User: The target is an S24 family peptidase from Staphylococcus, possibly just one domain of it, with this sequence: DVYKRQVYGYVSAGTGKQLFDKPQFTVKVKGYIPPHDIALQVNGDSMAPMFQNGEIIFVEKTHDIKNGQVGVFIINGESYIKKVRVEDDRLTLISLNIEYKNLHFYQNEDMNLVGKVIL

The starting design is an 85-residue minibinder: LSALEQIAIRVLYVLKSYDKEYYKKVNKVMKNKSLSEDEKLKKVVKLVEKFVEKYKDKNDEDYKIMKMLLRKLQIMEKEGLDNFN

A model of the two together, with the target as the first chain:
Amino acid sequence: DVYKRQVYGYVSAGTGKQLFDKPQFTVKVKGYIPPHDIALQVNGDSMAPMFQNGEIIFVEKTHDIKNGQVGVFIINGESYIKKVRVEDDRLTLISLNIEYKNLHFYQNEDMNLVGKVIL
Amino acid sequence: LSALEQIAIRVLYVLKSYDKEYYKKVNKVMKNKSLSEDEKLKKVVKLVEKFVEKYKDKNDEDYKIMKMLLRKLQIMEKEGLDNFN
Repeated sequence: DVYKRQVYGYVSAGTGKQLFDKPQFTVKVKGYIPPHDIALQVNGDSMAPMFQNGEIIFVEKTHDIKNGQVGVFIINGESYIKKVRVEDDRLTLISLNIEYKNLHFYQNEDMNLVGKVIL
Repeated sequence: LSALEQIAIRVLYVLKSYDKEYYKKVNKVMKNKSLSEDEKLKKVVKLVEKFVEKYKDKNDEDYKIMKMLLRKLQIMEKEGLDNFN
């Protein structure tokens, strides 16, 4: 059946200060809805083909993310959906669309993990 | 839950009402303790591929969801489960 879900914003949209602390709009979602803290809508193709433009994703808020998991991050006020590669001296954020470059973060660099994307 | 388990739950949700035979087949694979996660992924991909071919003339929302899930499963198979867990 179809269910209404409150969406807390867009990811990869460059909407300025991203807090994801209040619902912004409501959408109809069909299919299984996993337990989640917030729902977001994908904007753009940086994670295509795995996550498509317009796709509703479900996020579990957490401070913990493990190698290989997909997360939502706030970097310089903008939100990103990226896969994480944990390395000894850095964290690499990988766009699943190969046309986009990876981002590398070393200890003490500004990056805010919003949460893990539920696949 | 593993990446495969997360997607399999969504696959089973569609199949429960769409095609009970495929529901049973996918569920049996996921519950088979003798299979590794990689073996389960390969078997589930094949089952969902067959499902998508069987219903290729459909355009309903459940069919579209299943095609999306198949795409995610195929990406995981190509990239390797280790890259998503």

Where do the two meet?

Model: Binder helix 1 lies against target G31, Y32 and the C-terminal L119. Helix 4 runs past target K30, P49, M50 and E55, and the binder's closing loop reaches target M50 and K83. Much of this surface is loop, offering both nonpolar side chains and exposed backbone. All structures and binding effects discussed here are computed, not measured.

User: What does A3E+R10Q+F84I do to the binder?

Model: It is predicted to diminish binding sharply. Originally, A3 grazes target L119, R10 lies against target Y32 and hydrogen-bonds to the L119 backbone, and F84 rests on target M50 and K83. The variant has no reliable pose, so its contacts are unknown. Losing a long cation and an aromatic ring could both matter, but this step cannot separate the mutations. The start remains the working design.

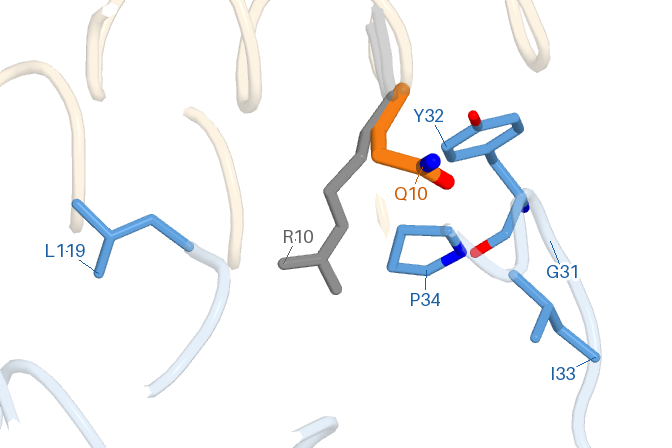
R10Q overlaid on the earlier pose near target Y32 and L119, with the old side chain gray, the new one orange and target residues blue. Here and below, any dashes link polar atoms that lie close in one sampled model; the description keeps to bonds found in a majority of the models.

User: And R10K by itself?

Model: Computed binding stays about level, though the binder sits differently. K10 leaves target Y32 and L119 to lie against M50, hydrogen-bond to its backbone and form a salt bridge with target E55. The new partners may make up for the old ones. The working design keeps R10.

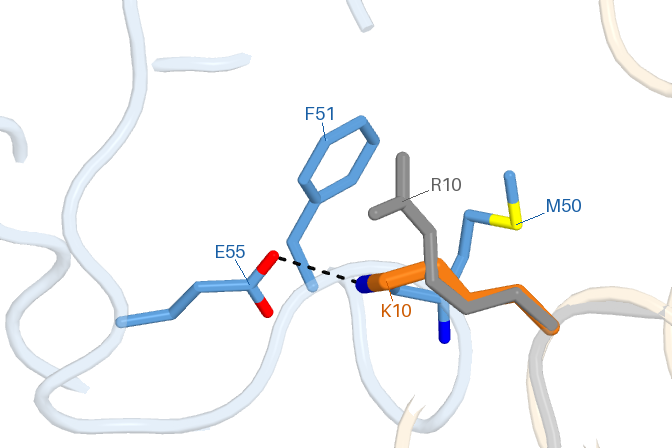
R10K near target M50, F51 and E55, with the old binder overlaid on the new pose.

User: How about Q6M+R10S+E61A?

Model: This is a far poorer predicted binder, and it is dropped. Q6 and R10 both hydrogen-bond to the backbone of target L119 in the working design, while E61 leans on target K30. Methionine cannot donate that bond, and serine and alanine are much shorter than what they replace. With no dependable pose, the cost of each mutation is unclear.

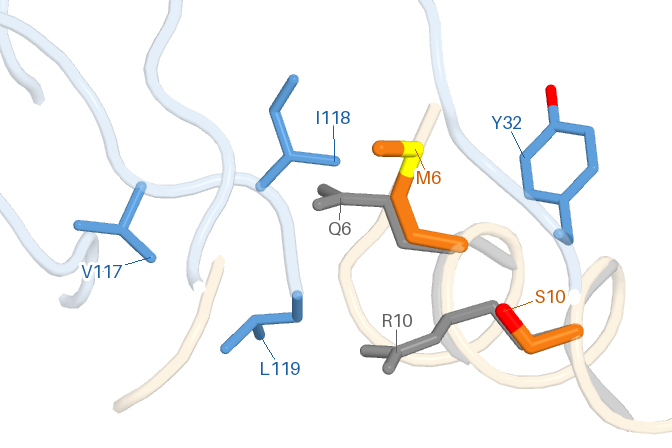
Q6M and R10S overlaid on the earlier pose near target Y32, I118 and L119.

User: What happens with Q6R?

Model: It is expected to reduce affinity. Binder Q6 both presses against target L119 and bonds to its backbone, whereas the arginine variant finds no trustworthy pose. Arginine can donate hydrogen bonds too, so perhaps its length or charge fits badly here. Q6 stays.

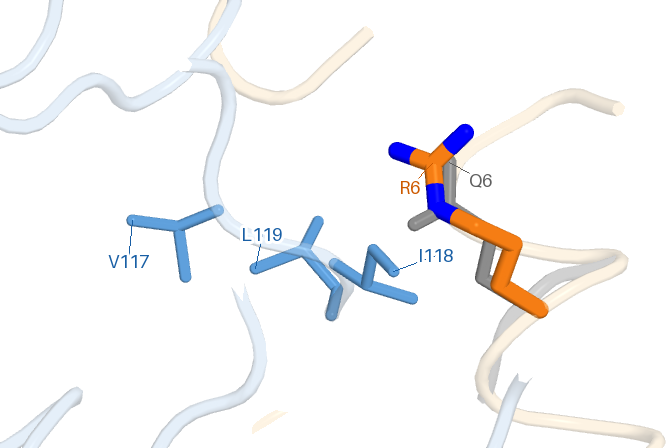
Q6R overlaid on the earlier pose near target V117, I118 and L119.

User: In helix 4, what does I65D do?

Model: Predicted binding hardly moves. I65 rests against target K30, but D65 makes no lasting target contact despite its complementary charge. Elsewhere, binder R71 gains a hydrogen bond to the target P49 backbone and a contact with Q52, which may offset the loss. The mutation is not kept.

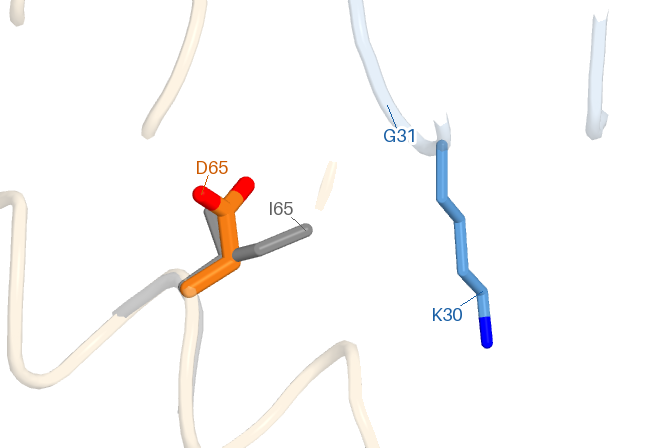
I65D beside target K30 and G31.

User: And I65N?

Model: Computed binding goes up. Asparagine exchanges isoleucine's packing on target K30 for a hydrogen bond to that residue's backbone. Its amide can donate to a backbone carbonyl, which neither isoleucine nor charged aspartate can do, and that may explain the difference. I65N enters the working design.

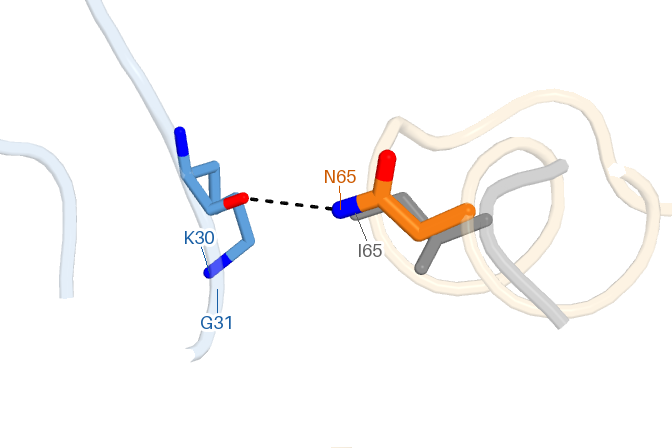
I65N beside target K30 and G31.

User: What about R71F?

Model: The variant is expected to be a weaker binder. In helix 4, R71 lies against target P49, while F71 has no persistent partner on the target. Aromatic rings often stack well on proline, but a flexible polar side chain seems better able to reach this loop. R71 is retained.

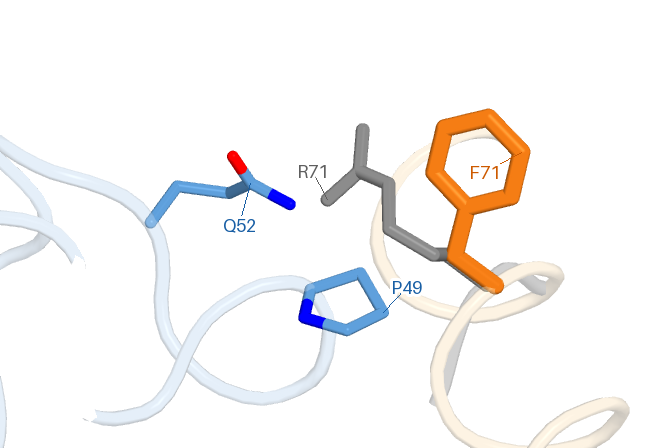
R71F near target P49 and Q52.

User: What does K20I do in helix 2?

Model: Computed binding goes down steeply. Neither K20 nor I20 holds a contact with the target, yet the pose shifts, and binder Q6 and E61 lose their packing on target L119 and K30, respectively. The effect appears indirect, perhaps through the arrangement of the binder's helices, and local contacts do not explain it. K20 stays.

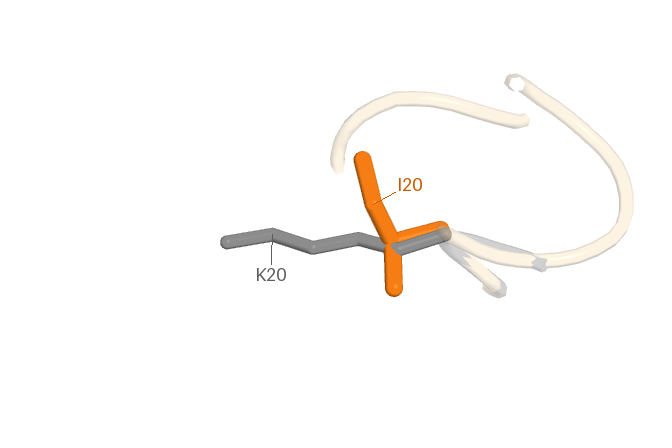
K20I with the old binder overlaid on the new pose and no target residue close enough to draw.

User: How does I75F+E79Q+N83D fare?

Model: Together these are expected to enhance affinity. In helix 4, F75 keeps isoleucine's contacts with target P49 and M50 and extends to L96. Position 79 stays clear of the target, and loop residue D83 preserves the backbone hydrogen bond to target K83. Binder M76 picks up packing on M50, and F84 on K83, while R71 lets go of P49.

The larger ring covering more nonpolar surface is a plausible cause, but no mutation is isolated. All three join the working design.

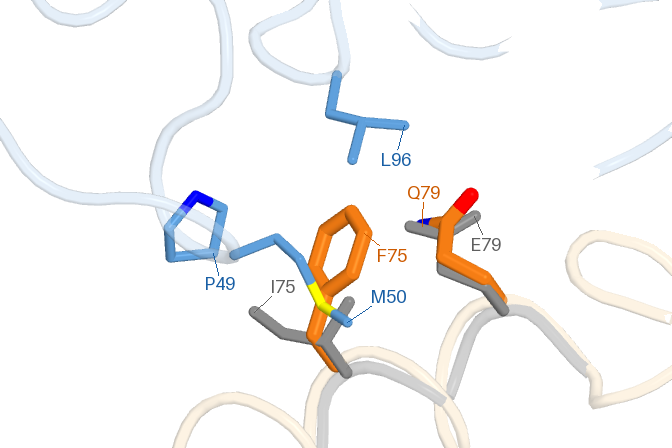
I75F and E79Q near target P49, M50 and L96.

User: What about F84W in the closing loop?

Model: It is predicted to boost binding. Phenylalanine touches target M50 and K83, and tryptophan keeps both while also reaching V70, L96 and L119. The broader indole probably fills this largely hydrophobic patch more completely, including the nonpolar stem of K83. F84W is carried forward.

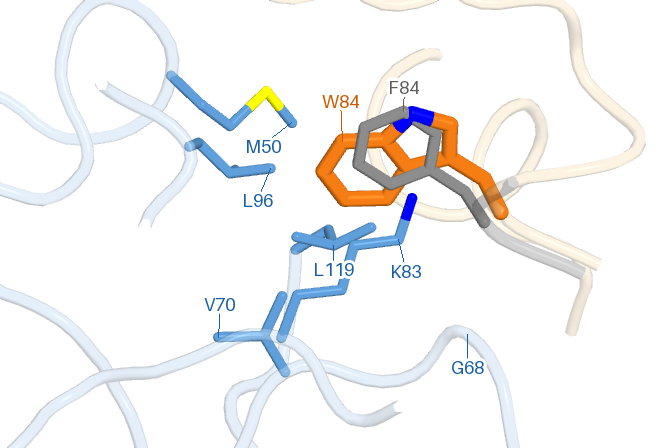
F84W among target M50, V70, K83, L96 and L119.

User: In helix 1, what comes of R10K+L12E+S17K?

Model: Expected affinity is essentially unchanged. K10 preserves arginine's contact with target Y32 and its bond to the L119 backbone, and also leans on L119. Neither L12 nor E12 engages the target. K17 forms a salt bridge with target D1, where serine had no partner. An exposed ion pair at a chain end may be worth little, since water competes for both charges. None of these is kept.

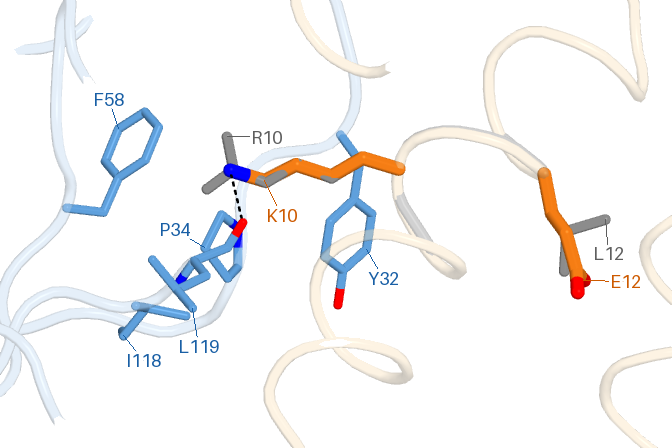
R10K and L12E, with target Y32, P34, I118 and L119.

User: And I7L+L12E+S17K?

Model: This is about as good a predicted binder as the working design, which stays as it is. L7 sits on target L119 as isoleucine does, and E12 remains out of contact. K17 again pairs with target D1 but also approaches the like charge of target K30, and binder M76 comes off M50. Small gains and losses may cancel.

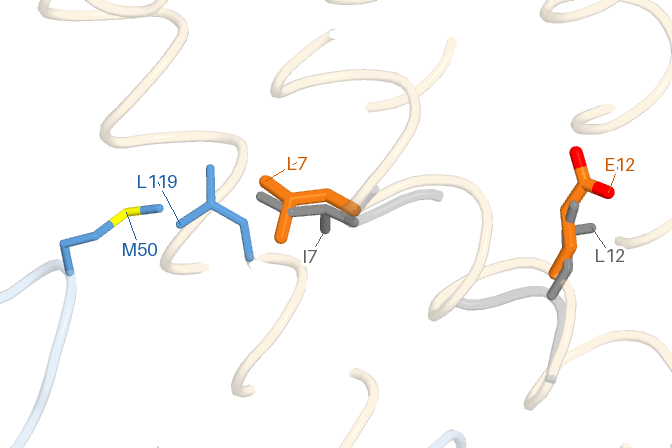
I7L and L12E, with target M50 and L119.

User: What does K72R do in helix 4?

Model: It is expected to reduce affinity. K72 lies on target M50, hydrogen-bonds to its backbone and forms a salt bridge with target E55. Arginine keeps all of that, adding packing on target F51 and a bond to the L119 backbone, while binder R71 also pairs with E55. These contacts do not account for the decline, although the bulkier guanidinium might fit less comfortably. K72 stays.

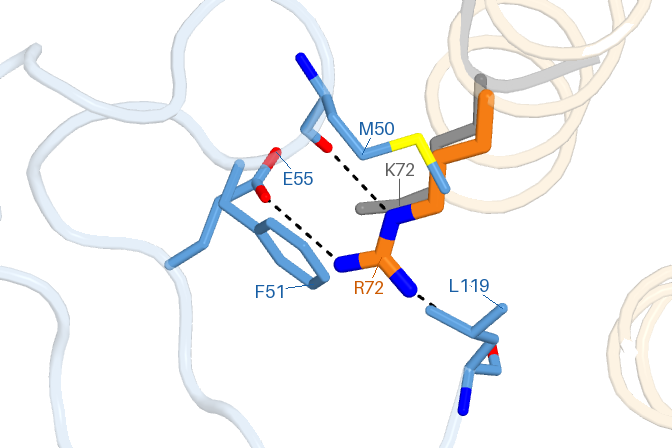
K72R among target M50, F51, E55 and L119.

User: What about R10K alone on the current working design?

Model: It leaves computed binding much the same. This time K10 holds arginine's place on target Y32, keeps the hydrogen bond to the L119 backbone and adds packing on L119. Either long, positive side chain seems able to do this job. The working design retains R10.

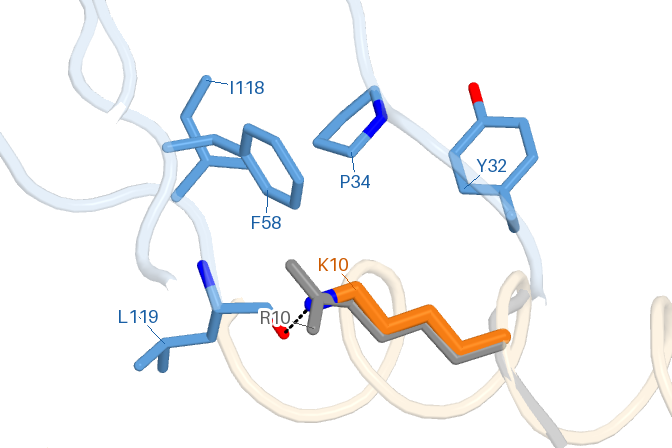
R10K near target Y32, P34, I118 and L119.

User: And M76V?

Model: No real change in affinity is predicted. This helix 4 position touches target M50 as either methionine or valine, although binder I7 loses its contact with target L119 in the variant. A smaller hydrophobic side chain appears sufficient here but brings no advantage, so M76 remains.

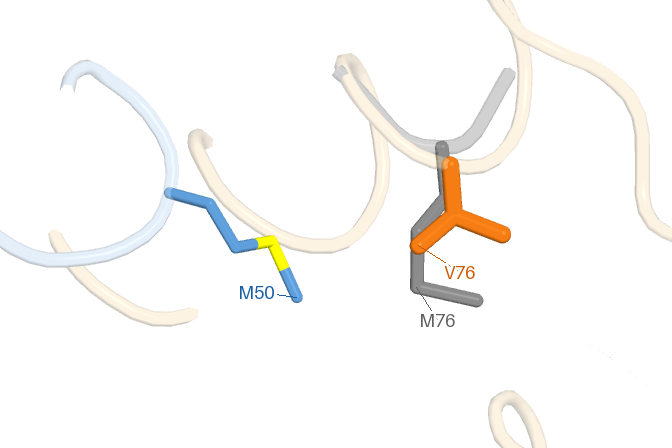
M76V beside target M50.

User: How does K72W compare?

Model: It is a poorer predicted binder. Tryptophan still lies on target M50 and bonds to its backbone, and it reaches F51 and L119, but lysine's salt bridge to E55 is gone. Binder R71 takes up E55 and bonds to the M50 backbone, and Q79 bonds to target K83. Meanwhile, binder M76 loses M50 and W84 loses L119.

Lost charge cannot be the whole story at this position, because arginine keeps it and also falls short. Both replacements are larger than lysine, which suggests limited room. K72 is retained.

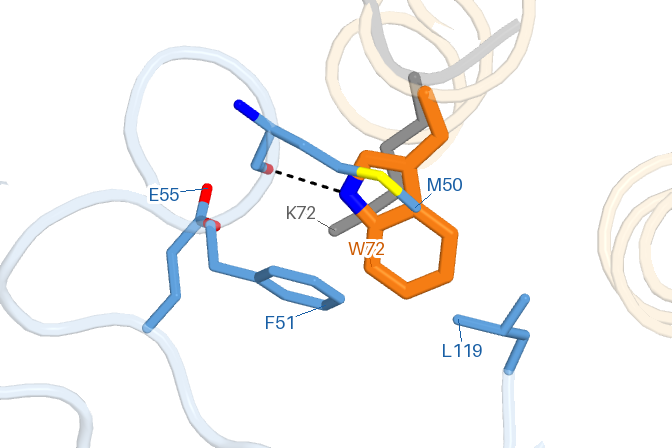
K72W among target M50, F51, E55 and L119.

User: What does N85Y do at the binder's C-terminus?

Model: Computed binding holds roughly steady. N85 only brushes target N67, whereas Y85 lies along target K66, G68 and Q69, hydrogen-bonds to K66 and makes a backbone-to-backbone bond with G68. The contacts alone do not explain the flat result, though pinning a mobile terminus could cost as much as it gains. The mutation is left out.

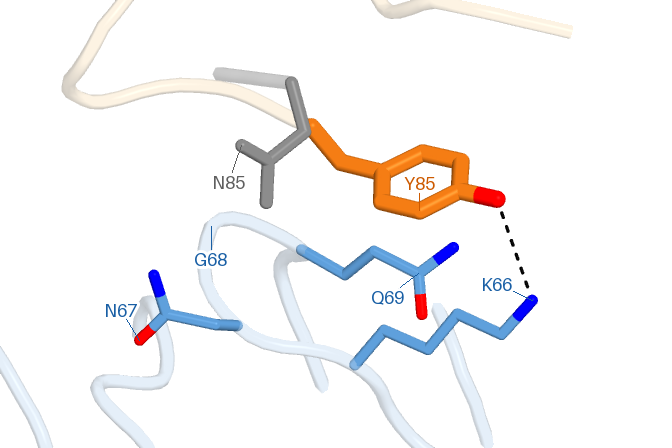
N85Y along target K66, N67, G68 and Q69.

User: And Q6V?

Model: It is predicted to diminish binding. Valine still touches target L119 but cannot make glutamine's hydrogen bond to the backbone. Taken with Q6R, this suggests that the position needs a hydrogen-bonding group of the right reach. Q6 stays.

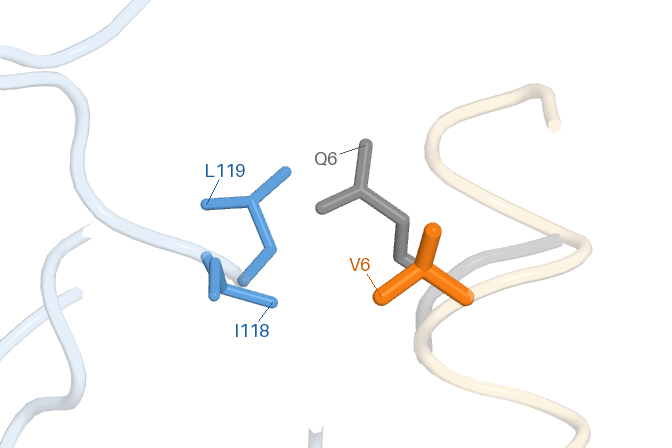
Q6V beside target I118 and L119.

User: Which design comes out best overall?

Model: The one carrying I65N+I75F+E79Q+N83D+F84W. It has a confidently modelled interface and is expected to be a much stronger binder than the start.

Its sequence is: LSALEQIAIRVLYVLKSYDKEYYKKVNKVMKNKSLSEDEKLKKVVKLVEKFVEKYKDKNDEDYKNMKMLLRKLQFMEKQGLDDWN

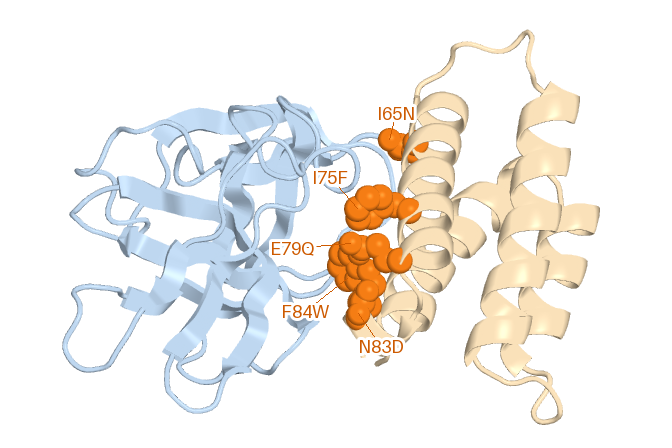
The whole final complex, with the target pale blue, the binder pale orange and side chains that differ from the start as orange spheres.

User: So what does this target want from a binder?

Model: The predictions favor broad hydrophobic coverage around target M50. Binder W84 spans M50, V70, K83, L96 and L119, the clearest single case for a large ring. F75 covers P49, M50 and L96, though its benefit is seen only alongside E79Q and N83D. Position 76 accepts methionine or valine.

Around that patch, they favor polar side chains that reach exposed target backbone: glutamine at binder position 6 and arginine or lysine at 10 for L119, asparagine at 65 for K30, and lysine at 72 for M50, where it also pairs with E55. Binder R71 meets target P49 and Q52. In the final model, binder I9 and Y13 also rest on target Y32, and D62 pairs with target K30, though none of these is varied.

The predictions argue against arginine or valine at 6, phenylalanine at 71, bulkier residues at 72, and isoleucine at 20, even though that position is off the interface. Extra contacts alone are no guide: those from K17 and Y85 come with no computed gain, and those from R72 come with a loss.